The target is a peptidase S24/S26A/S26B/S26C domain-containing protein from Alphaproteobacteria, and the binder is a nanobody.

Target sequence: MIRIYKITGNSMYPEYCDKDYLLVFTLFKKQFIKNNQNIVFIHSRLGLIIKKIVSIDYLNKTFCVKGNNSQSISSEMLGIINFSQIKGVPLLHIKNNSN

Starting binder, numbered sequentially along the chain: EVQLVESGGGLVQPGGSLRLSCAASDYLFSYAAVGWYRQAPGKGREFVAAISSGGSTEYADSVKGRFTISRDNSKNTVYLQMNSLRAEDTAVYYCAANYEGQLTGPYWGQGTQVTVSS

Backbone model:
């Protein structure tokens, strides 16, 4: 299943910007996630969110994520994310070209 | 899921003041951009004011000079100080929060009624 999202605000500067579109693939094998990949998941406190994977524990089926800049919520504050929270992977990023 | 609670609404005479609060019990609230919106009966929801996580502010032209948005991150609260209130300010006031990377949004409060009548 593929879902499309319109990004509002300055969500993940500089990678994702206001009015960009994101196509997300929701059916995939979670063992194929890898470090430095952007991932879409339900965060227990923040809801549906996109972040970048910084580390993966395949044995415990968990991972940690980060934002893209120094003002982003830290990996420590975001906490450890379970594979069960994953909702999809970005397939296509359609930039609006607003610098 | 983040929940927002507005408070501070009420009945006030023209020229009066009210201070609205938007509070969350989520310690990540300091990372959210927060805005105030209002909806009068029979009208669409309109932008009032916003404050970024870094403290930058924006106001609708209709409220500039009368309303002040501020935040106290130690209390996880955003305020809207409304001075020199007019009858046309009568509306339900909503706060909304948006987090970096959020794909659905924003989170909305339930609203607080502000009524300005002589």
């Amino acid at each position: 299943m593929i879902r499309i999202y319109k990004i509002t605000g300055n969500s993940m500067y500089p990678e994702y910007c206001d009015k960009d579109y994101l196509l997300v693939f929701t059916l995939f094998k979670k063992q194929f996630i890898k470090n430095n990949q952007n991932i879409v998941f339900i965060h227990s406190r923040l809801g549906l969110i996109i972040k970048k994977i910084v580390s993966i524990d395949y044995l415990n089926k968990t991972f940690c994520v980060k934002g893209n800049n120094s003002q982003s919520i830290s990996s420590e504050m975001l906490g450890i994310i379970n594979f069960s929270q994953i909702k999809g992977v970005p397939l296509l990023h359609i930039k609006n070209n607003s610098n | 899921e983040v929940q927002l609670v507005e408070s501070g609404g009420g009945l006030v005479q023209p020229g009066g003041s009210l201070r609205l609060s938007c509070a969350a019990s989520d310690y990540l609230f300091s990372y959210a951009a927060v805005g105030w919106y209002r909806q009068a009966p029979g009208k669409g929801r309109e932008f009032v004011a916003a404050i970024s996580s870094g403290g930058s502010t924006e106001y609708a032209d209709s409220v500039k000079g009368r309303f002040t948005i501020s935040r106290d991150n130690s209390k996880n609260t955003v305020y809207l100080q409304m001075n020199s209130l007019r009858a046309e300010d009568t509306a339900v006031y909503y706060c909304a929060a948006n987090y970096e990377g959020q794909l659905t949004g924003p989170y909305w409060g339930q609203g607080t009624q502000v009524t300005v009548s002589s």

Nothing described here was made or tested in a laboratory; the structures are modelled and the effects on binding are predicted.

### Round 1: Gln102 to Asn

Gln102 sits in the binder's CDR3, where it makes only light contact with the target's Ser11, Leu48 and Ile49. The mutation to Asn keeps the amide group but shortens the side chain. We are deciding which designs to keep, so should this variant bind the target worse than the current lead, which for now is the starting design?

Result: Yes, it is predicted to bind worse, and the starting design stays in place. The model does not position Asn102 dependably. The old contacts were so light that they don't really explain the drop.

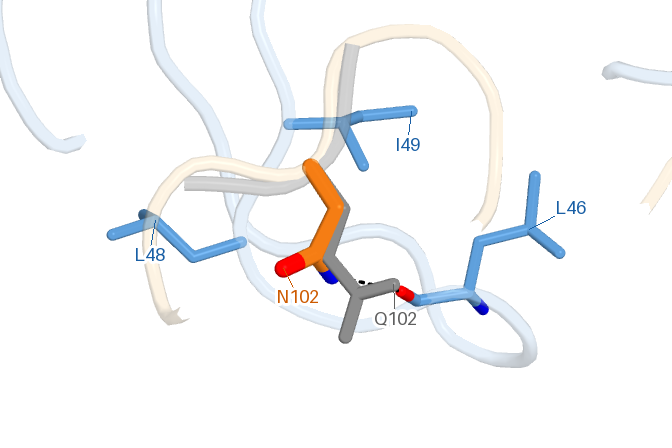
Gln102 to Asn in the binder, with the old side chain in gray, the new one in orange and the target's Leu46, Leu48 and Ile49 in blue. Throughout, dashed lines are the polar contacts of just the one model drawn; a bond that most other predictions lack is treated as absent in the text.

### Round 2: Tyr99 to Leu, Gly101 to Leu, Gln102 to Met

Three neighbors in CDR3 change together. In the current lead, Tyr99 rests against the target's Leu46, Gly101 pairs backbone to backbone with Ser11 and Ile50, and Gln102 lightly meets Ser11, Leu48 and Ile49. Does this triple mutation affect how the binder binds the target?

Result: It seems to: binding is predicted to weaken, so none of the three is carried forward. The model gives no reliable placement for any of the new side chains. One possible reason is that a side chain at 101 crowds the backbone pairing, but this round cannot separate the three mutations.

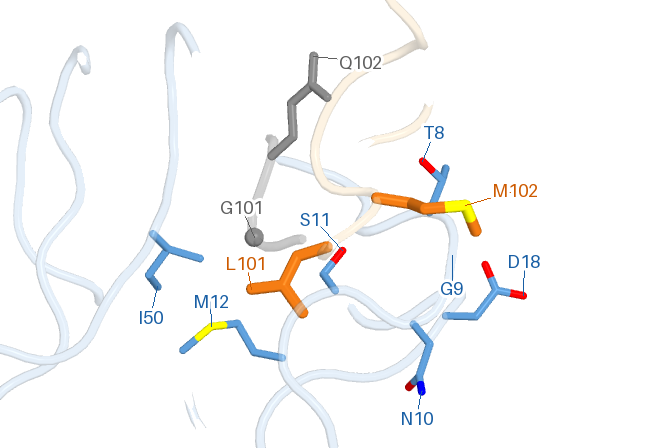
Gly101 to Leu and Gln102 to Met, with the variant laid onto the earlier design's pose, near the target's Thr8, Gly9, Asn10, Ser11, Met12, Asp18 and Ile50.

### Round 3: Tyr99 to Phe

Tyr99 is still in the current lead, its ring against the target's Leu46. Phe keeps the ring and removes only the hydroxyl. Will the target be bound less tightly after this mutation?

Result: No, more tightly, according to the prediction, and Phe99 joins the current lead. It keeps the contact with Leu46. Nearby, Glu100 no longer touches Ser72 and Leu103 no longer touches Leu22, so the contact list alone does not show a gain. A likely reason is that a purely hydrophobic ring suits Leu46 better than one carrying a polar hydroxyl.

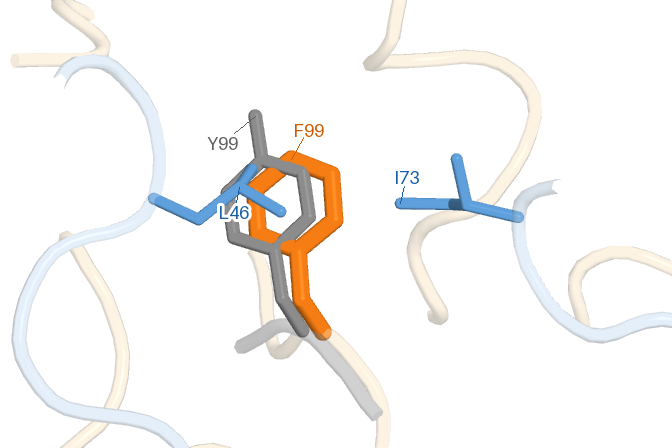
Tyr99 to Phe in the binder, beside the target's Leu46 and Ile73.

### Round 4: Ser53 to Leu

Ser53 lies in CDR2, where it just grazes the target's Gln71. The mutation swaps a small polar side chain for a larger hydrophobic one. True or false: relative to the current lead, it should favor binding.

Result: False; binding is predicted to be about the same, and Ser53 is kept. Leu53 also does no more than graze Gln71. The likely reason is that this position sits at the margin of the interface, with little to gain or lose.

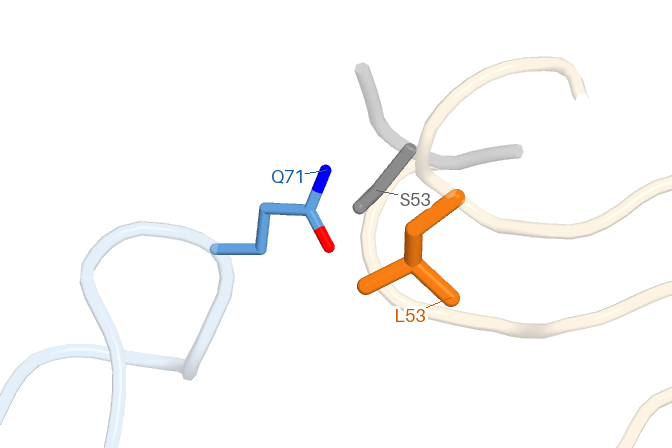
Ser53 to Leu in the binder, near the target's Gln71.

### Round 5: Gln102 to Trp

In the current lead, Gln102 hydrogen-bonds through its backbone to the target's Thr8, including a backbone-to-backbone pairing. The mutation puts a large aromatic side chain on that stretch of loop. Is the Trp102 variant a stronger binder than the current lead?

Result: No, it is predicted to be much weaker, and Gln102 stays. The model cannot settle on a position for Trp102. Its bulk probably disturbs the close backbone pairing here.

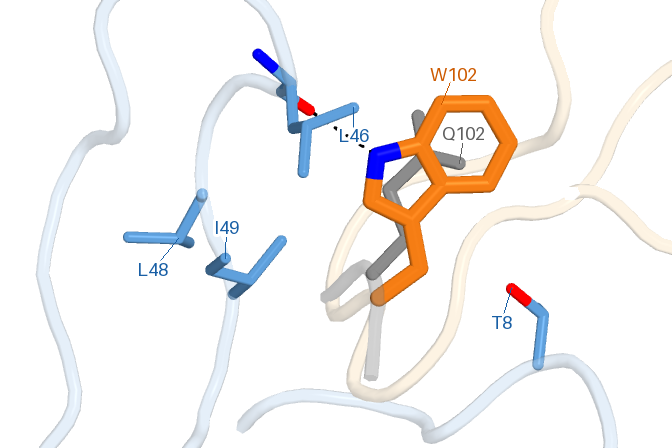
Gln102 to Trp in the binder, near the target's Thr8, Leu46, Leu48 and Ile49.

### Round 6: Gly101 to Asn

Gly101 has no side chain. In the current lead its backbone pairs with the backbones of the target's Thr8 and Ile50, and also hydrogen-bonds to Ser11. Would the Asn101 variant bind the target better or worse than the current lead?

Result: Worse, by prediction, so Gly101 remains. Asn101 has no dependable placement in the model. The probable reason is size: even a modest side chain may not fit where the two backbones run so close.

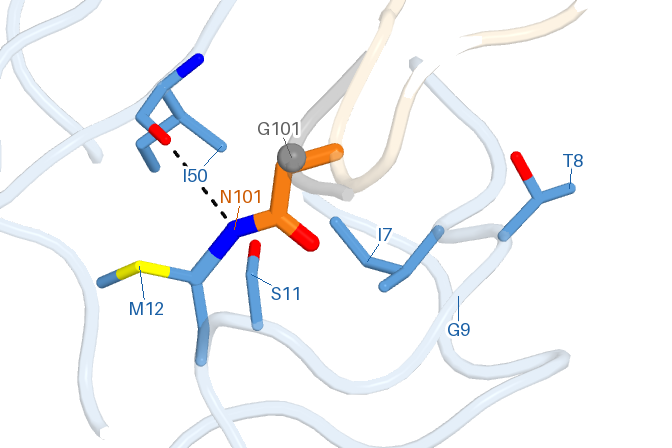
Gly101 to Asn in the binder, near the target's Ile7, Thr8, Gly9, Ser11, Met12 and Ile50.

### Round 7: Leu103 to Trp

Leu103, also in CDR3, touches more of the target than its neighbors do. Its side chain sits among Tyr5, Ile7, Val40, Leu48, Ile49 and Ile50, while its backbone pairs with that of Leu48. Trp is hydrophobic too, but much larger. Should this variant bind worse than the current lead?

Result: Yes, much worse, the prediction says, and Leu103 is kept. Trp103 is not placed with any confidence. The pocket seems to be filled well by Leu and probably has no room for a double ring.

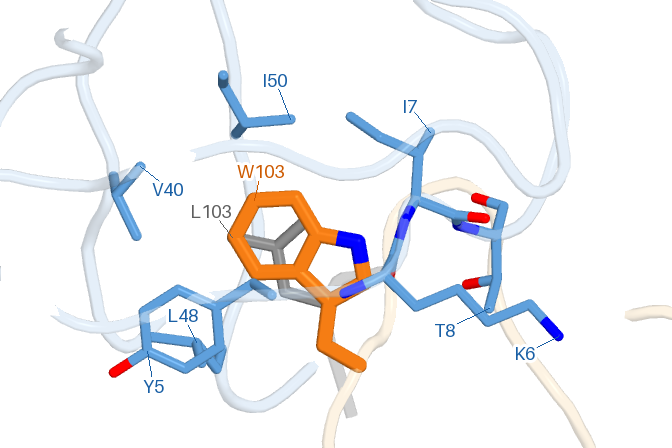
Leu103 to Trp in the binder, near the target's Tyr5, Lys6, Ile7, Thr8, Val40, Leu48 and Ile50.

### Round 8: Tyr31 to Phe, Ala33 to Met, Tyr107 to Phe

Two of these mutations are in CDR1 and one is in CDR3. Tyr31 lies against the target's Ser72, Ile73 and Met77; Ala33 has no steady contact with the target; and the side chain of Tyr107 hydrogen-bonds to the backbone of Leu46. Do the three together affect how the binder binds the target?

Result: They seem to: binding is predicted to improve, and all three enter the current lead. Phe31 touches the same three residues as before, and Met33 still has no steady contact. Phe107 gives up the hydrogen bond and rests against Leu46 instead. The added hydrophobic character may suit this surface, but the round does not show which mutation matters.

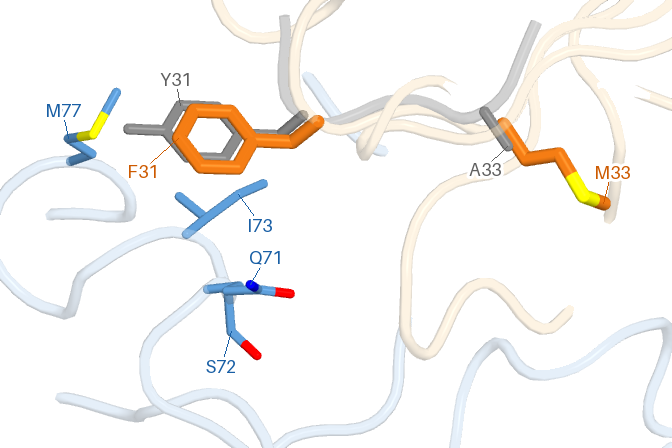
Tyr31 to Phe and Ala33 to Met in the binder, near the target's Gln71, Ser72, Ile73 and Met77.

### Round 9: Tyr27 to Trp, Phe31 to Ile, Phe99 to Tyr

In the current lead, Tyr27 in CDR1 touches the target's Arg45 and Met77, Phe31 touches Ser72, Ile73 and Met77, and Phe99 touches Leu46. The third mutation restores the starting residue. Will the target be bound less tightly after these changes?

Result: Yes, much less tightly, as predicted, and the current lead is unchanged. Trp27 and Tyr99 keep the contacts of the residues they replace, but Ile31 loses Ser72, and Thr104 elsewhere loses Leu48. Losing the aromatic ring at 31 may contribute, though the three effects cannot be told apart.

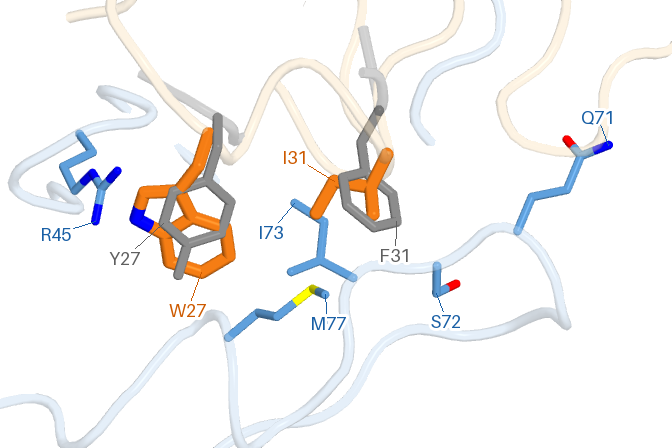
Tyr27 to Trp and Phe31 to Ile in the binder, near the target's Arg45, Gln71, Ser72, Ile73 and Met77.

### Round 10: Phe31 to Tyr, Met33 to Asp, Phe107 to Tyr

Phe31 lies on the target's Ser72, Ile73 and Met77, Met33 has no steady contact, and Phe107 rests on Leu46. The mutations at 31 and 107 restore starting residues, while the one at 33 brings in a negative charge. True or false: relative to the current lead, this set should favor binding.

Result: False; it is predicted to disfavor binding, and the set is dropped. Tyr31 keeps all three contacts, Asp33 finds no steady partner, and Tyr107 regains its side-chain hydrogen bond to the backbone of Leu46. An unpaired charge at 33 could be costly, but the shared change leaves that unproven.

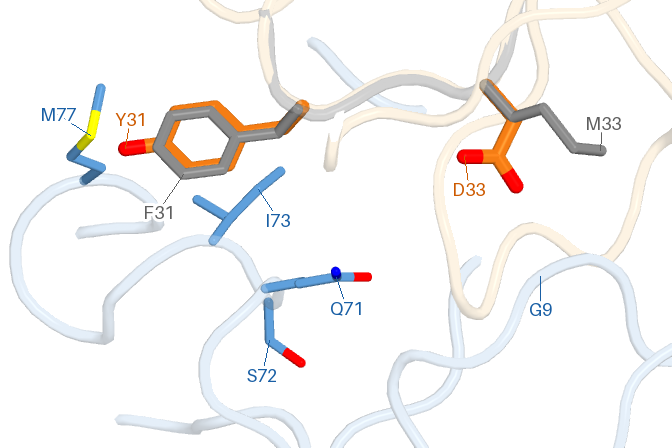
Phe31 to Tyr and Met33 to Asp in the binder, near the target's Gly9, Gln71, Ser72, Ile73 and Met77.

### Round 11: Phe99 to Trp

Phe99 rests against the target's Leu46. Trp offers a larger aromatic surface. Is this variant a stronger binder than the current lead?

Result: No, it is predicted to be equivalent, so Phe99 stays. Trp99 keeps Leu46 and adds Ile73. Met33 now reaches Tyr13, and the side chain of Gln102 hydrogen-bonds to the backbone of Leu46, while Tyr27 loses Arg45. The listed contacts favor Trp, so they do not explain the tie.

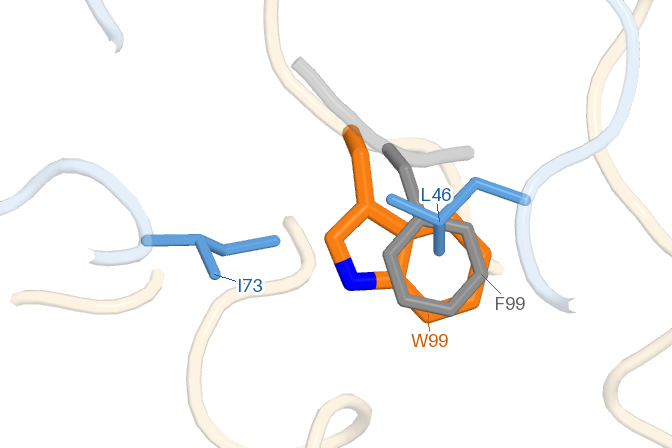
Phe99 to Trp in the binder, near the target's Leu46 and Ile73.

### Round 12: Gly101 to Lys

In the current lead, Gly101 pairs backbone to backbone with the target's Ile50. The mutation adds a long, positively charged side chain. Would the Lys101 variant bind the target better or worse?

Result: Much worse, by prediction, and Gly101 is retained. The model leaves Lys101 without a trustworthy position. As with Asn here, the side chain probably gets in the way of the backbone pairing.

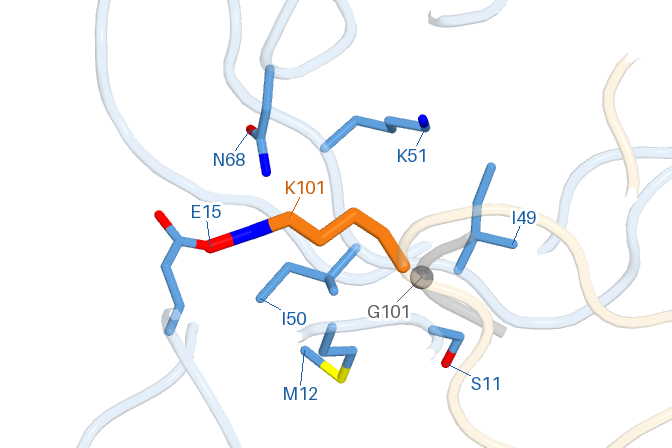
Gly101 to Lys in the binder, near the target's Ser11, Met12, Glu15, Ile49, Ile50, Lys51 and Asn68.

### Round 13: Glu100 to Asn

Glu100 in CDR3 is busy. Its side chain forms a salt bridge with the target's Lys51, hydrogen-bonds to Ser72 and to the backbone of Asn68, and touches Ser11 and Gly67. Its backbone also hydrogen-bonds to Lys51. Asn is shorter and uncharged. Should this variant bind worse than the current lead?

Result: Yes, worse, the model predicts, and Glu100 is kept. Only the backbone hydrogen bond to Lys51 survives, though Phe99 gains contact with Ile73. The likely reason is the loss of the negative charge that faced Lys51.

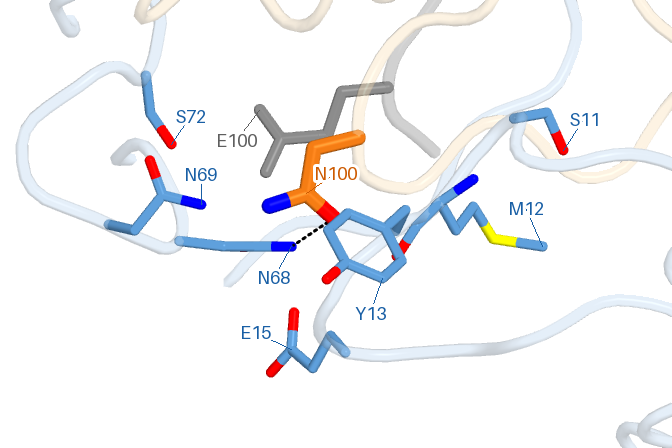
Glu100 to Asn in the binder, near the target's Ser11, Met12, Tyr13, Glu15, Asn68, Asn69 and Ser72.

### Round 14: Thr104 to Arg

Thr104, near the end of CDR3, touches the target's Leu48. Arg is much longer and carries a positive charge. Does this mutation affect how the binder binds the target?

Result: It seems to: binding is predicted to improve by a large margin, and Arg104 enters the current lead. Arg104 itself still touches only Leu48. Around it, the side chain of Asn98 now hydrogen-bonds to the backbone of Asn10, Glu100 reaches Tyr13 and Leu103 reaches Ile7, while Tyr27 loses Arg45. The gain may come partly from this better-engaged loop, since Arg104's own contacts do not account for its size.

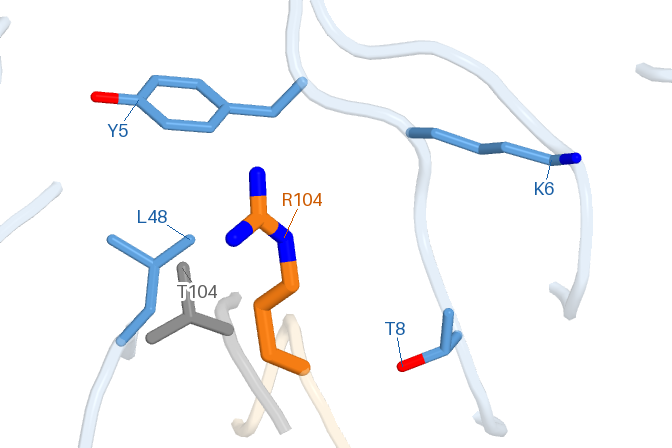
Thr104 to Arg in the binder, near the target's Tyr5, Lys6, Thr8 and Leu48.

### Round 15: Phe107 to His

Phe107 rests against the target's Leu46. His is also a ring, but smaller and polar. Will the target be bound less tightly after this mutation?

Result: Yes, much less tightly, according to the prediction, so Phe107 stays. The side chain of His107 hydrogen-bonds to the backbone of Leu46 in place of the hydrophobic contact. Asn98 loses its bond to Asn10, Glu100 loses Tyr13, and Leu103 loses a backbone pairing with Thr8. A polar ring is probably a poor substitute for Phe beside Leu46.

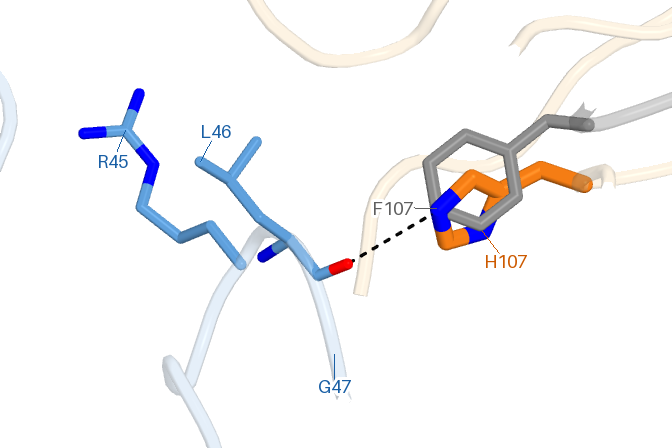
Phe107 to His in the binder, near the target's Arg45, Leu46 and Gly47.

### Round 16: Leu28 to Lys

Leu28 in CDR1 lies against the target's Arg45, Leu46 and Ile73. The mutation replaces a hydrophobic side chain with a positively charged one. True or false: relative to the current lead, it should favor binding.

Result: False; it is predicted to disfavor binding strongly, and Leu28 is kept. Lys28 has no well-defined place in the model. Its charge is likely unwelcome beside the target's own positive Arg45.

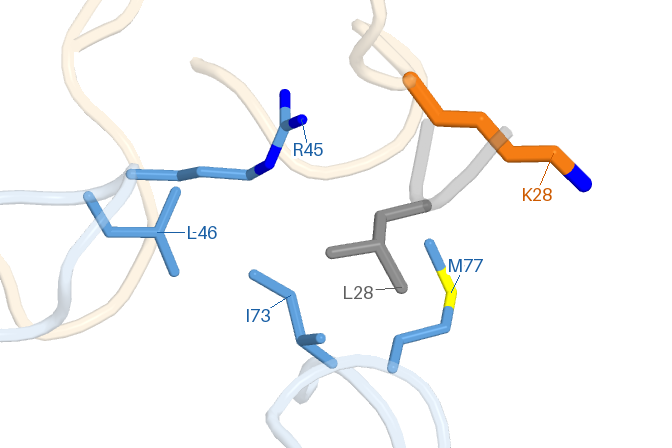
Leu28 to Lys in the binder, near the target's Arg45, Leu46, Ile73 and Met77.

### The best design

The overall best is the lead from Round 14. It differs from the start by Tyr31 to Phe, Ala33 to Met, Tyr99 to Phe, Thr104 to Arg and Tyr107 to Phe, and it is predicted to bind far better.

Final binder: EVQLVESGGGLVQPGGSLRLSCAASDYLFSFAMVGWYRQAPGKGREFVAAISSGGSTEYADSVKGRFTISRDNSKNTVYLQMNSLRAEDTAVYYCAANFEGQLRGPFWGQGTQVTVSS

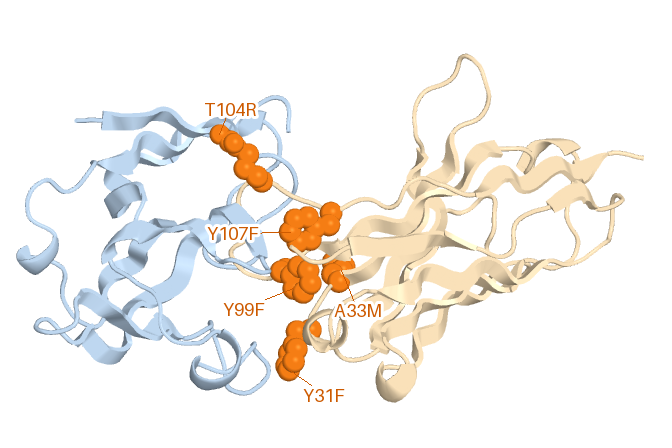
The whole final complex, with the target in pale blue, the binder in pale orange and the side chains that differ from the start as orange spheres.

### What this target wants from a binder

The predictions favor a CDR3 that pairs closely with the target's backbone and fills its hydrophobic patches. Position 101 should stay Gly, since every side chain tried there came out worse, though Leu was tested only in company. Position 102 favors Gln: Asn and especially Trp did worse alone, and Met did so within a set. Position 103 wants Leu, sized for its hydrophobic pocket, not Trp.

Position 100 wants the negative charge of Glu to meet the target's Lys51. Near the target's Leu46, position 99 favors Phe over Tyr, with Trp equivalent, and position 107 favors Phe over His; Tyr at 107 was judged only in sets. Arg at 104 brings a large predicted gain that its own contacts only partly explain.

In CDR1, position 28 wants a hydrophobic Leu and not a positive charge beside Arg45. Phe at 31 and Met at 33 belong to the best design, but their separate contributions are unknown. Position 53 appears indifferent to Ser or Leu. Above all, the predictions advise against bulk where backbones pair and against polar or charged replacements on the hydrophobic contacts at 28 and 107.